Mutating a nanobody against Ribonuclease VapC

The target is Ribonuclease VapC from Planctomycetota: MSDVVVDSSVVAKWFAPEPNSVKARRLLKDVPAAGDRLVILDLAFAEVANAIWNKHRRKLMTRAEAEGSIANLLNSPLHAESAARLLKSAFEIAVKYDRAVYDAMFVALAHDLGIKGVTADEPLYNTTHADFPQIMLLRNWP

The starting binder is a nanobody, numbered sequentially along its chain: QVQLQESGGGLVQAGGSLRLSCAASGNTNGTLNMGWYRQAPGKEREFVAAILIFDITAYADSVKGRFTISRDNAKNTVYLQMNSLKPEDTAVYYCASLRYGYWGQGTQVTVSS

Co-folded model of the target and the binder:
């Protein structure tokens, strides 16, 4: 097994109730157990934090639960990569596949590193997988 | 910055037990994702066990059922309980901060037949 890129959709599922968290937490276990790293874009931390904030705003989490989730996110075994260094290639992907640059940056990172990228975003997978076979859906994680 | 100190190594007969400790000092946030690795003479360092956020634990296949990782957050210490030890478990054992890449100095475990 190699290092694995994950996007914010995967990391956000760590904080979801079962059964939606099961595969994401298995990925969290499996990659470090192989001696490898979970790799993410630095901007994805803000995306996950925003998802946690929105749950709190909608009264699906107390403030204490949301603060605990932020602490877990900050202390997670994620290796952050700079999104800025991928911007040119991500823009080319965004134009080609008519996807937001943020989504295209995840694909660009997995391509740049030459490693598997795991996402829970099915539309992103469907539009990019043919040209980027290293992109995998979370639900297909063994 | 985190400093890691292993202890609890030693000489033990096959079938015996040891408990390793890894005390963390400095920025204690690093103790949430801790791992144990080992290196036998002439071999590459290999993964043994990890304890992660959400209390998720992971083990190498060679130690499953025999080793247990745990932590005491009040003491900023991670433990590796090693039972049913075999001569092939002989190695220097290192603790590591998985997020920051800090390593301890290692503690020798020797299992005699």
């Amino acid at each position: 097994m190699s290092d694995v890129v994950v996007d914010s959709s995967v990391v956000a599922k760590w904080f979801a109730p079962e059964p939606n968290s099961v595969k994401a937490r298995r990925l969290l276990k499996d990659v470090p157990a192989a001696g490898d790293r979970l790799v993410i874009l630095d901007l994805a931390f803000a995306e996950v934090a925003n998802a946690i904030w929105n749950k709190h705003r909608r009264k699906l989490m107390t403030r204490a639960e949301a603060e605990g989730s932020i602490a877990n996110l900050l202390n997670s075994p994620l290796h952050a990569e700079s999104a800025a260094r991928l911007l040119k290639s991500a823009f080319e992907i965004a134009v080609k596949y008519d996807r937001a640059v943020y989504d295209a940056m995840f694909v660009a990172l997995a391509h740049d590193l030459g490693i598997k990228g795991v996402t829970a975003d099915e539309p992103l997978y469907n539009t990019t997988h043919a040209d980027f076979p290293q992109i995998m859906l979370l639900r297909n994680w063994p | 910055q985190v400093q890691l100190q292993e202890s609890g190594g030693g000489l033990v007969q096959a079938g015996g037990s040891l408990r390793l400790s890894c005390a963390a000092s400095g920025n204690t946030n690093g103790t949430l994702n801790m791992g144990w690795y080992r290196q036998a003479p002439g071999k590459e360092r290999e993964f043994v066990a990890a304890i992660l956020i959400f209390d998720i634990t992971a083990y190498a296949d060679s130690v499953k059922g025999r080793f247990t990782i745990s932590r005491d957050n009040a003491k900023n210490t991670v433990y590796l309980q090693m039972n049913s030890l075999k001569p092939e478990d002989t190695a220097v054992y290192y603790c590591a901060s998985l997020r920051y890449g800090y390593w301890g100095q290692g503690t020798q475990v020797t299992v005699s037949s």

All binding outcomes here are predictions drawn from modeled target-binder complexes, and neither the structures nor the outcomes are measured.

1. Q: What does L32H do in the binder's CDR1? A: Predicted binding is essentially unchanged. Leu32 rests against the target's Asn75, and histidine does the same. The contact appears to accept a polar ring as readily as a hydrocarbon side chain. The starting sequence remains the working design.

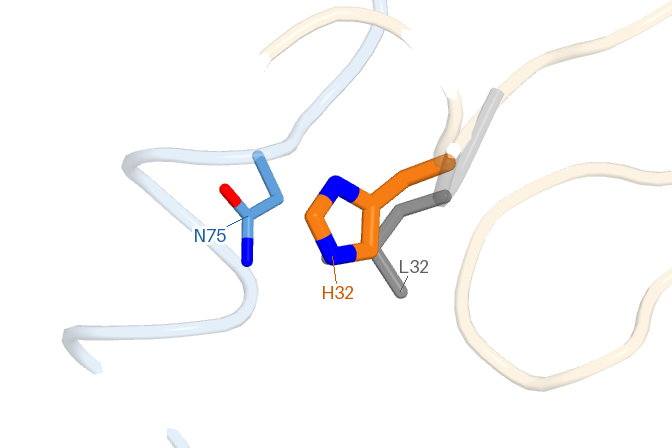
L32H beside the target's Asn75, with the old side chain in gray, the new one in orange and target residues in blue. The close-ups each come from a single predicted structure, whose polar contacts are dashed; the text follows the consensus of the predictions, so the two can differ.

2. Q: How does I53E, in CDR2, affect the design? A: Predicted affinity falls sharply. The binder's Ile53 sits against Trp14, Leu28, Ser76 and Pro77 of the target, a largely nonpolar patch. With glutamate, the complex cannot be modeled reliably, so there are no new contacts to read. A likely cause is the cost of taking a charged group out of water and placing it among greasy side chains. Ile53 stays.

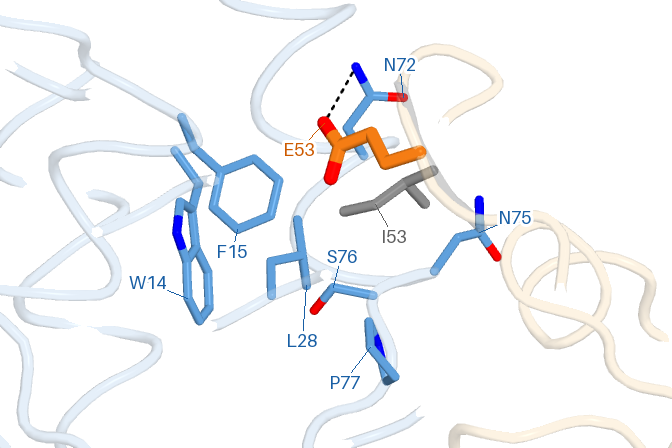
I53E with nearby target residues, including Trp14, Leu28, Ser76 and Pro77.

3. Q: What happens with N29H+N33I, both in CDR1? A: The pair is predicted to be very harmful. The binder's Asn29 only grazes the target's Asn75, whereas Asn33 hydrogen-bonds to the backbone of Asn75 and lies against Pro77. The variant has no trustworthy binding pose. Isoleucine's side chain cannot form that hydrogen bond, which makes N33I the likelier culprit, but this round cannot separate the mutations. Neither is kept.

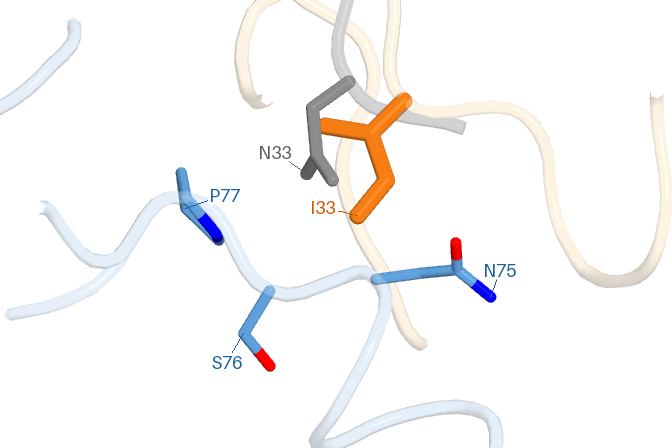
N33I with the target's Asn75, Ser76 and Pro77.

4. Q: What is the effect of F54M in CDR2? A: Predicted binding is reduced. The binder's Phe54 nestles among the target's helical residues Trp14, Phe15, Arg25, Leu28 and Asn72. The methionine variant's placement is too uncertain to show what it touches. Methionine is also hydrophobic, but its flexible, unbranched chain may define the fit less well. The mutation is dropped.

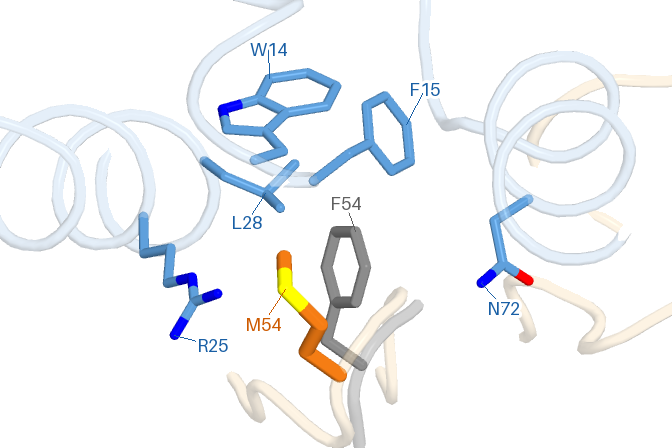
F54M amid the target's Trp14, Phe15, Arg25, Leu28 and Asn72.

5. Q: What about N33L on its own? A: There is a large fall in predicted affinity, and the nanobody again has no dependable pose. Leucine is close to asparagine in size and shape, but lacks the amide that bonds to the backbone of the target's Asn75. Together with round 3, this suggests that the binder's Asn33 matters for its polar interaction, and that filling the space is not enough. Asn33 is retained.

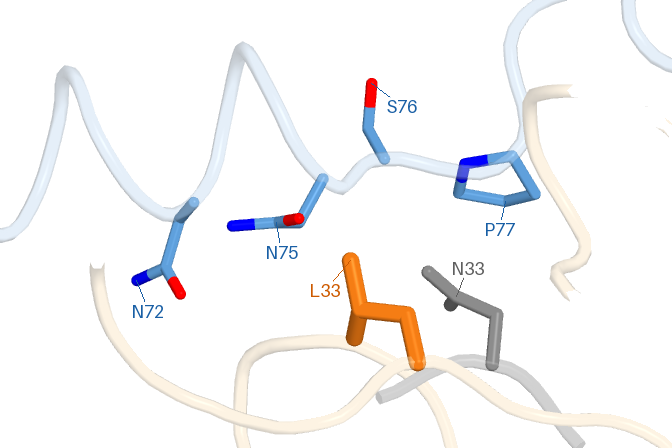
N33L near the target's Asn72, Asn75, Ser76 and Pro77.

6. Q: How does G101W, in CDR3, fare? A: Predicted binding is improved. The binder's Gly101 has no side chain and makes no consistent contact, while tryptophan reaches Gly35 and Arg37 in a target loop. A broad, flat ring suits both the exposed backbone of a glycine and the long side chain of an arginine, so it plausibly extends the interface. G101W enters the working design.

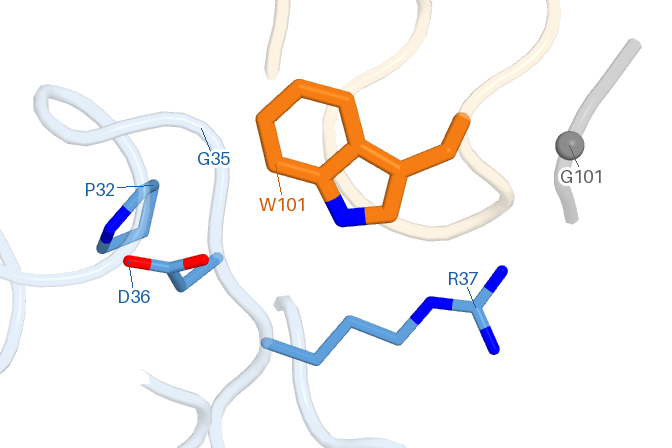
G101W alongside the target's Pro32, Gly35, Asp36 and Arg37.

7. Q: What follows from I56V in CDR2? A: It is predicted to be harmful. The binder's Ile56 lies along a target helix, touching Arg25, Leu28 and Lys29. Valine, one carbon shorter, holds on to Lys29 alone. In this version of the binder, the extra reach seems necessary to meet Leu28 and the hydrocarbon stem of Arg25. The working design keeps Ile56.

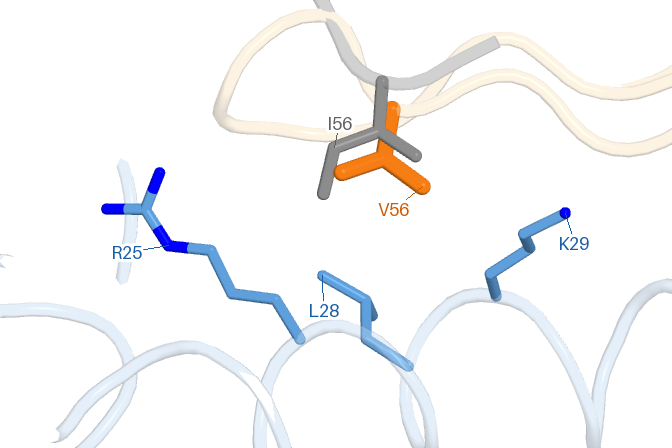
I56V facing the target's Arg25, Leu28 and Lys29.

8. Q: What comes of I53E+W101S, in CDR2 and CDR3? A: Predicted binding is greatly reduced, and no credible pose emerges. The pair puts a charge where the binder's Ile53 meets the target's Trp14, Leu28, Ser76 and Pro77, and removes the ring that covers the target's Gly35 and Arg37. I53E alone causes a large predicted loss in round 2, so the share due to serine is unknown. Both mutations are discarded.

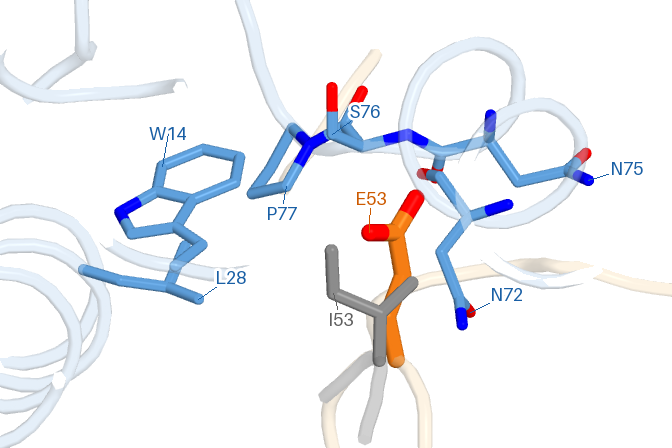
I53E, with the variant laid onto the earlier design's pose, near the target's Trp14, Leu28, Ser76 and Pro77.

9. Q: What does R99K do in CDR3? A: Predicted affinity rises. The binder's Arg99 hydrogen-bonds to the backbone of the target's Leu74 and leans on Pro77. Lysine preserves these interactions and adds a hydrogen bond to the backbone of Ser76. Elsewhere, the binder's Leu52 gains contact with the target's Lys29. The charge is the same, so the benefit probably comes from geometry: a compact amino group may fit better among the backbone oxygens where the target's helix turns into a loop. R99K is carried forward.

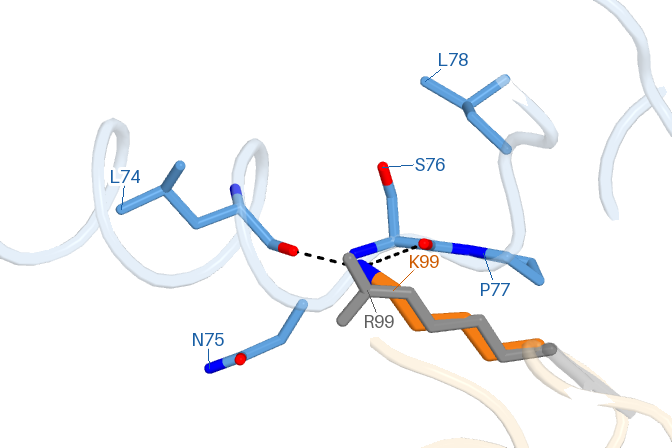
R99K beside the target's stretch from Leu74 to Leu78.

10. Q: How does the design respond to A58F in CDR2? A: Predicted binding is reduced. The binder's Ala58 touches the target's Lys29, and phenylalanine reaches Ala33 as well. However, the binder's Leu52 loses the target's Lys29, and its Ile53 loses the target's Leu28. The bulky ring may push CDR2 off its seat on the helix, so that a local gain costs more nearby. Ala58 stays.

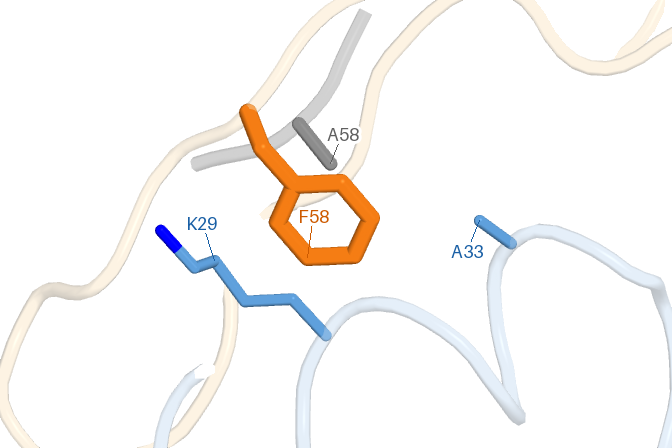
A58F next to the target's Lys29 and Ala33.

11. Q: What is the result of F54L+T57I, both in CDR2? A: Together they are predicted to be helpful. The binder's Leu54 keeps the target's Phe15, Arg25 and Asn72, but in this model gives up the contacts Phe54 makes with Trp14 and Leu28. Binder position 57 only brushes the target's Lys29, whether as threonine or isoleucine. These contacts do not explain the gain, and neither mutation is tested alone, so the credit belongs to the pair. Both join the working design.

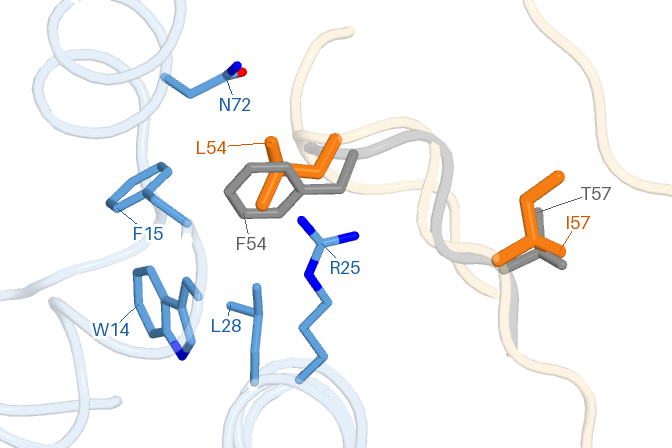
F54L+T57I, with the target's Trp14, Phe15, Arg25, Leu28 and Asn72.

12. Q: What does I56V do in the present working design? A: This time it is predicted to be harmless, though it brings no gain. Valine touches the target's Arg25, Leu28 and Lys29, just as isoleucine does. The binder has acquired R99K and F54L+T57I since round 7, and may now sit so that a shorter side chain suffices. The effect of a mutation can depend on the sequence around it. Ile56 remains.

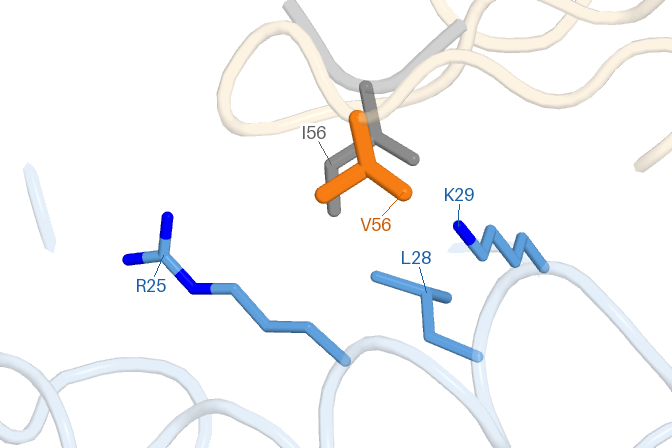
I56V with the target's Arg25, Leu28 and Lys29.

13. Q: What happens with L54P in CDR2? A: Predicted affinity falls. The binder's Leu54 presses against the target's Phe15, Arg25 and Asn72, whereas proline only skims Trp14, Arg25, Leu28 and Asn72. The binder's Leu52 and Ile53 both lose the target's Leu28, and Ile53 also loses Pro77. Proline is short and constrains the backbone, so it probably underfills the site and reshapes the loop. Leu54 is kept.

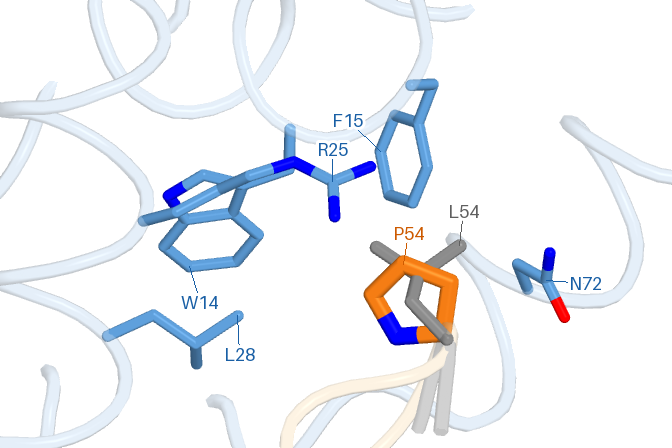
L54P among the target's Trp14, Phe15, Arg25, Leu28 and Asn72.

14. Q: How does L32T, in CDR1, turn out? A: Predicted binding is improved. Threonine sits against the target's Asn75, as leucine does. Meanwhile the binder's Ile53 loses the target's Pro77, and its Ile56 loses the target's Leu28, so the contacts offer no clear reason for the gain. A small polar side chain may suit the neighboring asparagine, although histidine's neutral result in round 1 suggests that polarity alone is not enough. L32T becomes part of the working design.

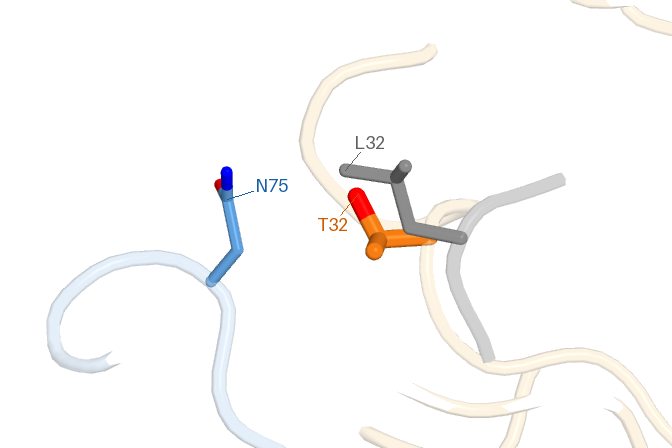
L32T next to the target's Asn75.

15. Q: What is the effect of W101R in CDR3? A: The mutation is predicted to be harmful. The binder's Trp101 by now spreads over the target's Pro32, Gly35, Asp36 and Arg37. Arginine hydrogen-bonds to the backbone of Gly35 and still touches Arg37, but leaves Pro32 and Asp36. The binder's Ile53 and Ile56 regain the target's Pro77 and Leu28, respectively, while its Thr32 and Leu52 lose the target's Asn75 and Lys29. The new bond apparently cannot replace the ring's broad coverage, and a positive charge beside the target's Arg37 may add a penalty. Trp101 stays.

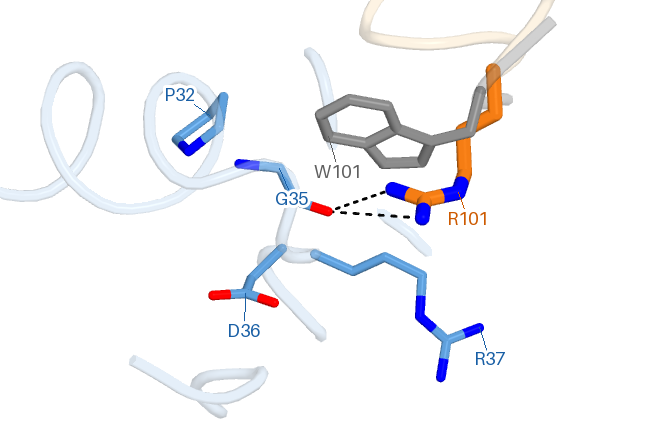
W101R with the target's Pro32, Gly35, Asp36 and Arg37.

The best design overall is the one from round 14, carrying L32T+F54L+T57I+R99K+G101W. Its interface is modeled with confidence, and its predicted binding is greatly improved over the start.

Its sequence is: QVQLQESGGGLVQAGGSLRLSCAASGNTNGTTNMGWYRQAPGKEREFVAAILILDIIAYADSVKGRFTISRDNAKNTVYLQMNSLKPEDTAVYYCASLKYWYWGQGTQVTVSS

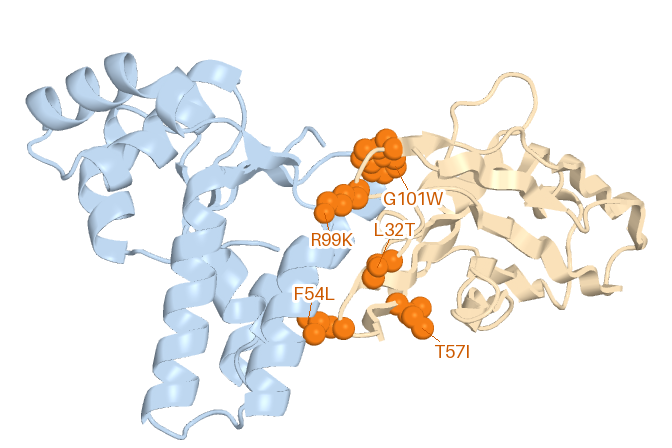
The whole final complex, with the target in pale blue, the binder in pale orange and side chains that differ from the start as orange spheres.

So what does this target want from a binder? Against the helical surface formed by its Trp14, Phe15, Arg25, Leu28 and Lys29, the predictions favor a hydrophobic CDR2. That means isoleucine at binder position 53, leucine at 54 (tested together with Ile57), isoleucine or, in some contexts, valine at 56, and a small residue at 58. The binder's Leu52, Tyr37, Phe47 and Leu98 also contact the target's helix from Leu28 to Ala33, but are never varied.

Along the target's Leu74 to Pro77, the predictions favor side chains that hydrogen-bond to the backbone, namely the binder's Asn33 and Lys99, with a small threonine nearby at 32. Over the target's Pro32 and its Gly35 to Arg37 loop, they favor the broad ring of the binder's Trp101.

On the binder, the predictions argue against a negative charge at 53, a purely hydrophobic side chain at 33, methionine or proline at 54, a bulky ring at 58 and arginine at 101.